Nanobody variants against ribosomal silencing factor RsfS

A tryptophan on a beta strand, among leucines and other aromatic residues, marks this site on RsfS from Desulfonatronospira. Every structure and binding outcome here comes from computation, with nothing measured.

Target: MTQSRKKSPSPMEQKLHHLAGALHEKKATDLYALDVTVYCSAFEGLILATAQSERHARSLADHLLEVAHGQNWDYLGMEGYQQAGWILLDFNDILVHIFQEEHRSFYNLEGFWNRGLSIALDLPENDHA

Starting nanobody: QLQLVESGGGLVQPGGSLRLSCEASGFIAGILISGWYRQAPGKQRELVAFIIGDVITGYADSVKGRFTISRDNAKNTVYLQMNSLRPEDTAIYYCAALVREDRRLRYYWGKGTPVTVSS

Folding the sequences together gives this model.
Amino acid sequence: MTQSRKKSPSPMEQKLHHLAGALHEKKATDLYALDVTVYCSAFEGLILATAQSERHARSLADHLLEVAHGQNWDYLGMEGYQQAGWILLDFNDILVHIFQEEHRSFYNLEGFWNRGLSIALDLPENDHA
Amino acid sequence: QLQLVESGGGLVQPGGSLRLSCEASGFIAGILISGWYRQAPGKQRELVAFIIGDVITGYADSVKGRFTISRDNAKNTVYLQMNSLRPEDTAIYYCAALVREDRRLRYYWGKGTPVTVSS
């Protein structure tokens, strides 16, 4: 058994990968993760995800709350759950934004692509028939 | 407590431009999202644009390509540059911020600045 030494992800990055993985397992799409510490003092990481419907968006939010509870992570609030067009979850150092697909074009991703803020997500591929 | 004060509204002809300003004061350290909403007579208030962490912006489809949100952190001011204005852009424009307080998320709103696009 051979183990290579690699720099471990920070606690924030580990939490971020866990949250993104949980969203992926529940079929969220267009998952993006950003390190915004250079531009923000109120939080460190940002996750964007797309849901296929209001019910799916609420289900994703509910699942993240269960994950955070099971991990004993801070949960500081949620906004937009009832209407579910755009749900924001505040996990202290990480904000998660869940948009319905019809509102996906609402935000402009080009600005952050050009600034090199992306955190690579190493997510499993979906199974195929 | 956070205060938001809008300015820059007015009367403008179709095709014209306006720049709205929203100056924040008070508890600005807790701001997570800043944005602009608008409300036309007889309609519900709608989100026009938002900015998160001076990095991520978003726009309603009806204003994409014509409106630009930006932020000047030194002045604690968020701007909405409105170009190619149309009569349907007539509304009261509100600055808003979503703020993390100790135990909750809370929206704060400005008083609004009217914009009229008419001949």
């Amino acid at each position: 058994m051979t183990q290579s030494r690699k720099k471990s992800p920070s606690p924030m990055e580990q939490k971020l990968h866990h949250l993104a993985g949980a969203l992926h397992e529940k079929k969220a799409t267009d998952l993006y993760a950003l390190d915004v510490t250079v531009y923000c003092s109120a939080f460190e990481g940002l996750i964007l995800a797309t849901a296929q419907s209001e019910r799916h968006a609420r289900s994703l939010a509910d699942h993240l709350l269960e994950v955070a509870h099971g991990q004993n992570w801070d949960y500081l609030g949620m906004e937009g759950y009832q209407q579910a067009g755009w749900i924001l979850l505040d996990f202290n150092d990480i904000l998660v934004h869940i948009f319905q697909e019809e509102h996906r074009s609402f935000y402009n991703l080009e600005g952050f692509w050009n600034r090199g803020l992306s955190i690579a997500l190493d997510l499993p591929e979906n199974d195929h028939a | 407590q956070l205060q938001l004060v809008e300015s820059g509204g007015g009367l403008v002809q179709p095709g014209g431009s306006l720049r709205l300003s929203c100056e924040a004061s008070g508890f600005i350290a807790g701001i997570l999202i800043s944005g602009w909403y608008r409300q036309a007579p007889g309609k519900q208030r709608e989100l026009v644009a938002f900015i998160i962490g001076d990095v991520i912006t978003g726009y309603a489809d009806s204003v994409k390509g014509r409106f630009t949100i930006s932020r000047d952190n030194a002045k604690n001011t968020v701007y909405l540059q409105m170009n190619s204005l149309r009569p349907e852009d007539t509304a009261i424009y509100y600055c808003a911020a979503l703020v993390r307080e100790d135990r909750r998320l809370r929206y704060y709103w400005g008083k609004g600045t009217p914009v009229t696009v008419s001949s």

Numbering runs sequentially along each chain, without an antibody scheme. The tryptophan, target W86, meets binder I33 in CDR1, L47 in the framework and F50 in CDR2, while CDR3 lies against target L76 to E79 and D90. Each variant edits the current lead, the best binder so far.

What happens to binding with L32→I + F50→Y + D54→Q + R103→F?

Result: Predicted binding gets much weaker. In the lead, CDR1's L32 rests on target F43 and L95, and F50 on target W86, F106 and Y107. The variant cannot be placed reliably. Reshaping these hydrophobic contacts may be costly, but no edit can be singled out.

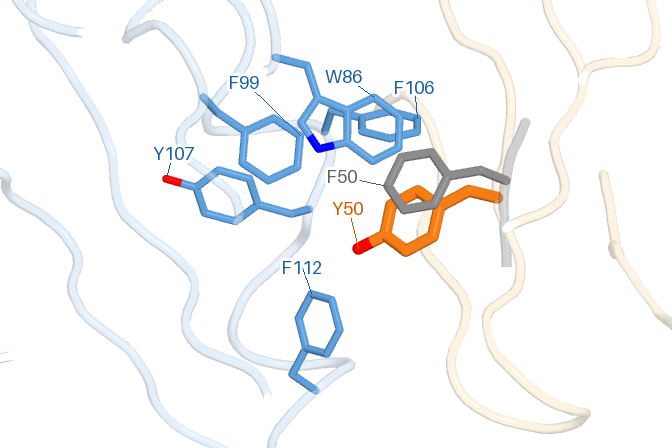
F50→Y, with the old side chain gray, the new one orange, and target W86, F99, F106 and Y107 blue. These views use one predicted model apiece and draw its polar contacts as dashes; the text follows the consensus of the predictions, so the two can differ.

Where does G53→A belong: stronger binder, weaker binder or no change?

Result: Stronger binder, as modelled, and the new lead. This CDR2 glycine only grazes target Y39 and C40, whereas alanine nestles against target V36, C40 and F43. Its added methyl group probably fills a small hydrophobic gap.

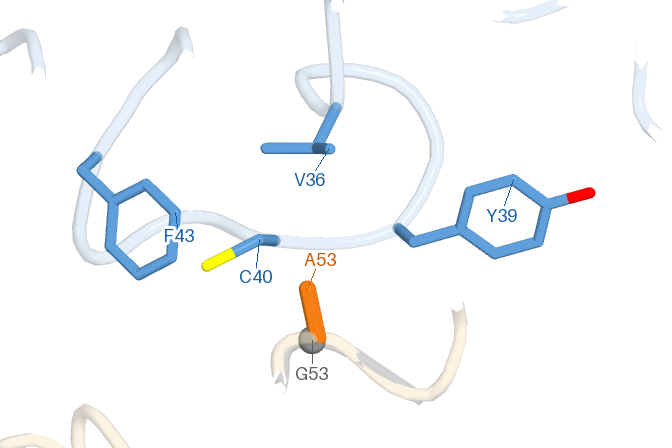
G53→A beside target V36, Y39, C40 and F43.

Is F50→I + I56→V + R103→Y + R104→H harmful or helpful to the complex?

Result: Neither; the prediction is roughly neutral, and the lead stays. In CDR2, I50 keeps target W86 and F106 but gives up F99 and Y107, while V56 trades target L34 for L46 and Y107. The edited CDR3 residues keep their contacts with target L76. Gains and losses may cancel.

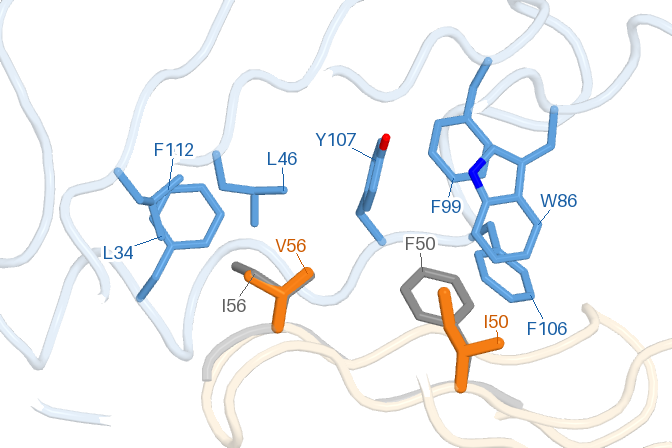
F50→I + I56→V among target L34, L46, W86, F106 and Y107.

Does F50→D hurt binding?

Result: Yes, predicted binding suffers badly, and no dependable complex emerges. The lead's F50 sits among target W86, F99, F106 and Y107. Aspartate likely fails because it brings a charge into an aromatic pocket that cannot replace the water it sheds.

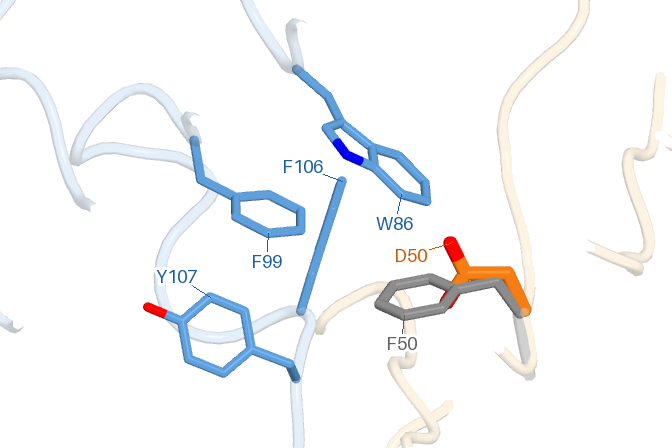
F50→D laid onto the earlier pose, with target W86, F99, F106 and Y107.

L98→R: keep or toss?

Result: Toss; computed binding worsens. At this CDR3 position, arginine still touches target E79 and L88 and adds a salt bridge to E79, while binder I56 loses target L34. The bridge may not repay the cost of partly burying a charge.

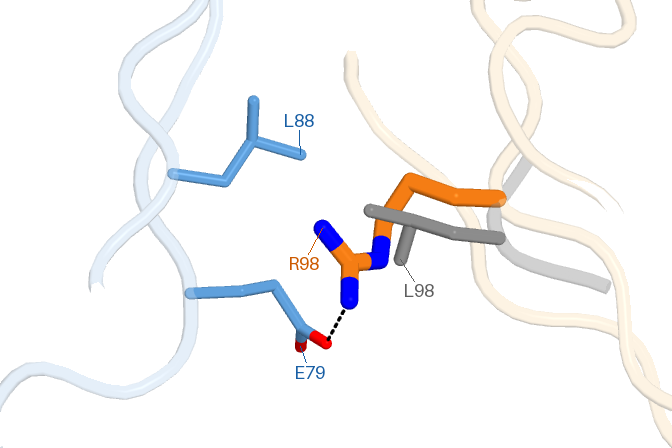
L98→R next to target E79 and L88.

What happens to binding with Y59→V + R100→F + L105→Y + Y107→G?

Result: It is expected to weaken sharply, and the variant has no convincing placement. In the lead's CDR3, R100 forms a salt bridge with target D90 and hydrogen bonds to the backbone of target A42 and N92. Phenylalanine can do neither, though the other edits may share the blame.

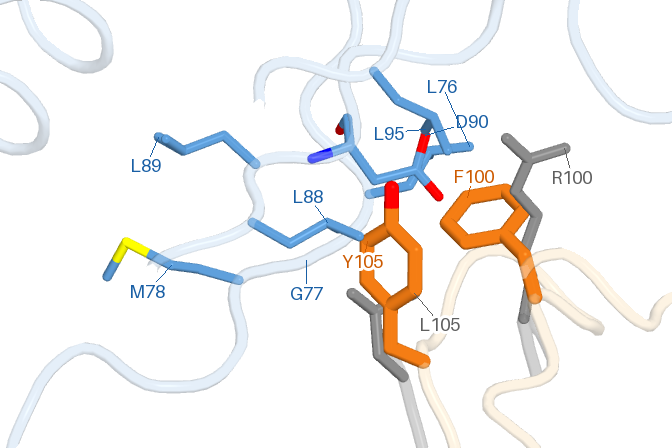
L105→Y + R100→F laid onto the earlier pose, near target L76, G77, M78 and D90.

Which bin fits F50→I + G58→D + R100→H + L105→F: stronger, weaker or unchanged?

Result: Much weaker, by prediction. With no trustworthy pose, the cause is uncertain. Histidine is probably too short and too weakly charged to replace R100 at target D90, and a ring at binder 105 may crowd target G77 and M78.

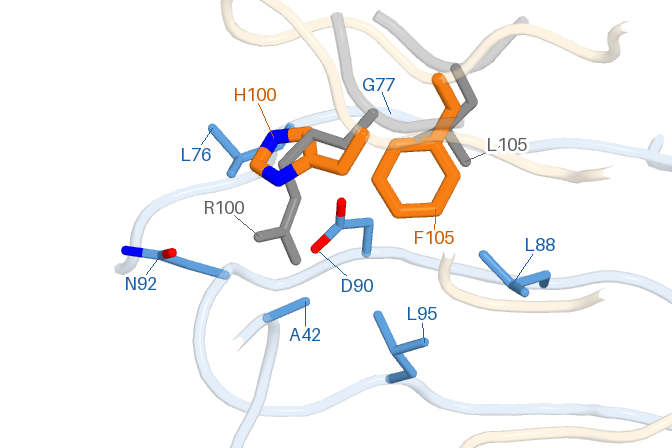
L105→F + R100→H laid onto the earlier pose, near target A42, G77, D90 and N92.

Is Y59→K + R103→D harmful or helpful?

Result: Helpful in the model, and both edits carry forward. In CDR2, position 59 switches its backbone hydrogen bonding from target F106 to Y107 and N108. Binder F50 gains target L109, though several hydrogen bonds disappear elsewhere and binder D103 only brushes target L76. A better seating of CDR2 may explain the gain, but neither edit is tested alone.

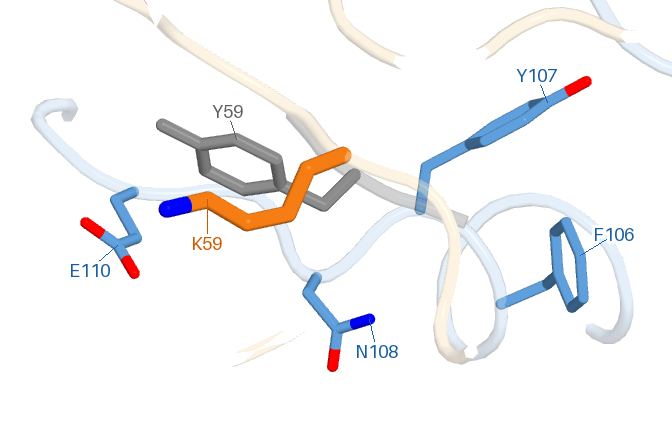
Y59→K alongside target F106, Y107, N108 and E110.

Does F50→Y + Y107→R hurt binding?

Result: Yes, modelled binding falls steeply. CDR3's new R107 makes a salt bridge with target E79, and Y50 still meets target W86. However, binder K59 and D61 lose their backbone pairing with target Y107 and F106. The added hydroxyl may disturb that target segment, although the edits cannot be separated.

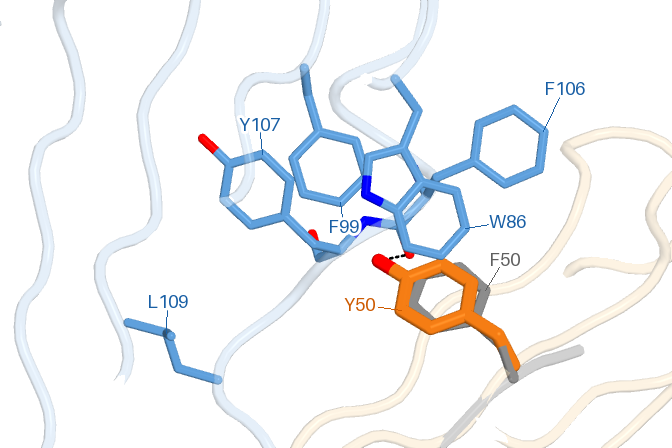
F50→Y among target W86, F99, F106, Y107 and L109.

K59→Y + D102→N + D103→R + L105→I: keep or toss?

Result: Toss; predicted binding worsens greatly. Restored Y59 pairs with target F106 again, and binder F50 loses target L109. In CDR3, I105 lacks leucine's contact with target M78, while positions 102 and 103 make little or no contact. The CDR2 shift and isoleucine's different branching are both plausible causes.

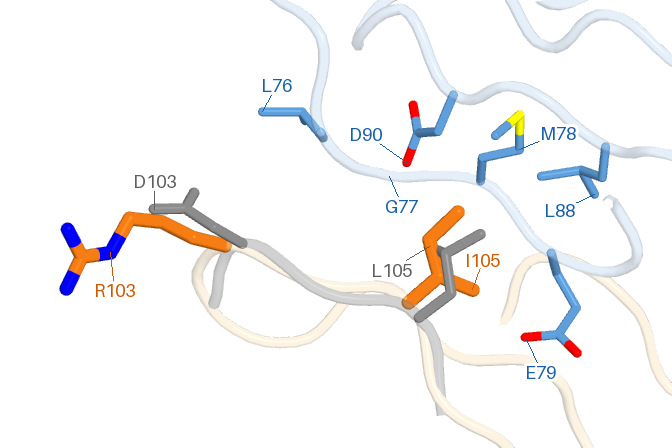
L105→I + D103→R beside target L76, G77, M78 and D90.

What happens to binding with A29→V + I52→Y + T57→F + L105→Y?

Result: Computed binding gets far weaker, with no credible arrangement to inspect. In the lead, I52 contacts target L46, T57 pairs backbones with target E110, and L105 lies against target G77, M78 and D90. Every edit adds bulk, so crowding is a reasonable guess.

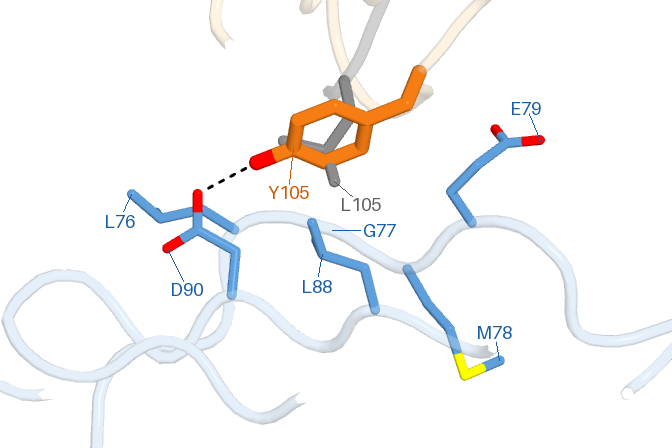
L105→Y near target G77, M78, E79 and D90.

Is A29→V + I33→L + L98→F + L105→V a stronger binder, a weaker one or no different?

Result: A much weaker one, as predicted. Binder I33 fits against target W86, L88 and H97, whereas leucine only skims the last two. In CDR3, V105 loses target G77 and M78, and F98 moves from target E79 to L88 and D90. All the edits stay hydrophobic, suggesting that shape matters too.

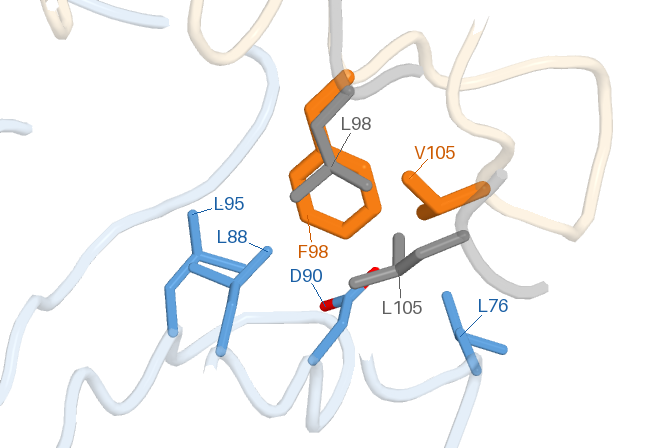
L105→V + L98→F, with the old binder laid onto the new pose, near target L76, L88 and D90.

Is I52→L + D54→N + D103→R + R104→K harmful or helpful?

Result: Helpful by prediction, making this the current lead. In CDR2, L52 reaches target W86 and H97 in place of L46, and N54 leans on target Y39 and hydrogen bonds to its backbone. In CDR3, restored R103 forms a salt bridge with target D74, while K104 stays peripheral. Any of these new contacts could contribute.

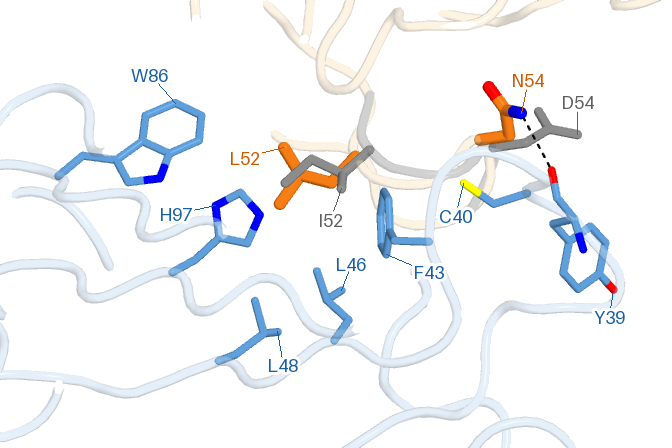
I52→L + D54→N among target Y39, L46, W86 and H97.

Does A29→S + D102→R hurt binding?

Result: Yes, expected binding drops. Before and after, CDR1 position 29 hardly reaches target A42 and CDR3 position 102 has no lasting contact, so their own contacts do not explain it. The effect may be indirect, as binder R103 loses its bridge to target D74, and binder I56 and L98 lose target L46 and L88.

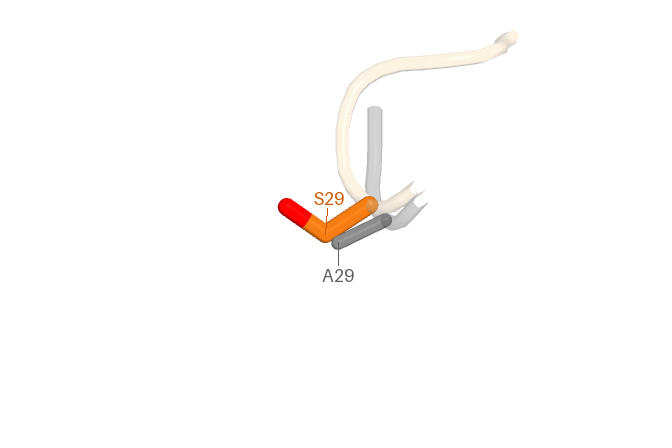
A29→S, with no target residue close enough to draw.

I33→N + R100→F: keep or toss?

Result: Toss; modelled binding is far worse, and the pose is unresolved. Asparagine puts a polar group where I33 meets target W86, L88 and H97, and phenylalanine removes the charge paired with target D90. Either change might account for the loss.

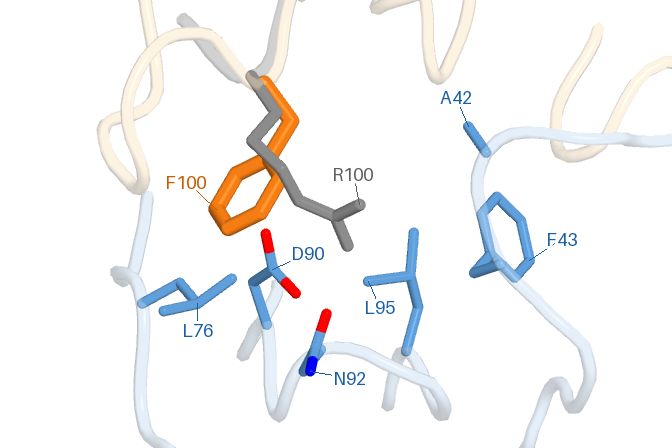
R100→F laid onto the earlier pose, near target A42, L76, D90 and N92.

The best design overall carries I52→L + G53→A + D54→N + Y59→K + R104→K. It is predicted to bind far better than the start, with a confidently modelled interface.

Final nanobody: QLQLVESGGGLVQPGGSLRLSCEASGFIAGILISGWYRQAPGKQRELVAFILANVITGKADSVKGRFTISRDNAKNTVYLQMNSLRPEDTAIYYCAALVREDRKLRYYWGKGTPVTVSS

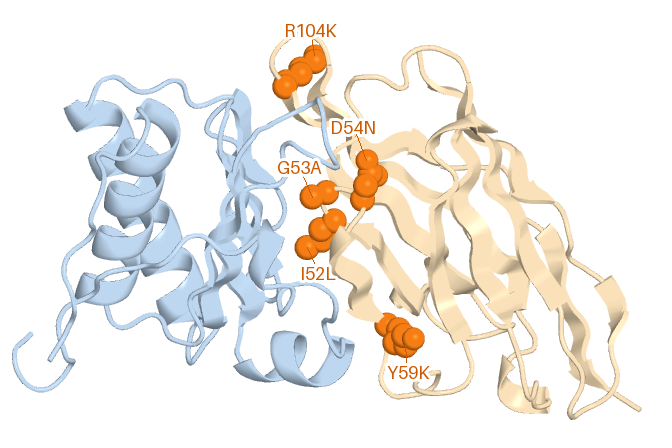
The final complex, with the target pale blue, the binder pale orange and side chains that differ from the start as orange spheres.

The predictions favor hydrophobic cover for target W86, supplied by binder I33, L47, F50 and L52, and a small alanine at binder 53 against target V36 and F43. They also favor designs with N54 at target Y39 and with binder T57, K59 and D61 pairing backbones with target E110, Y107 and F106. In CDR3, the preferred pattern is R100 at target D90, R103 near target D74, and leucines at 98 and 105 along target G77 to E79.

Single edits support alanine at binder 53 and argue against aspartate at 50 and arginine at 98. Combined edits suggest, less firmly, avoiding tyrosine at 50 and replacements for binder I33, R100 or L105. This target appears to want close hydrophobic fit and intact backbone pairing more than an extra salt bridge to its E79.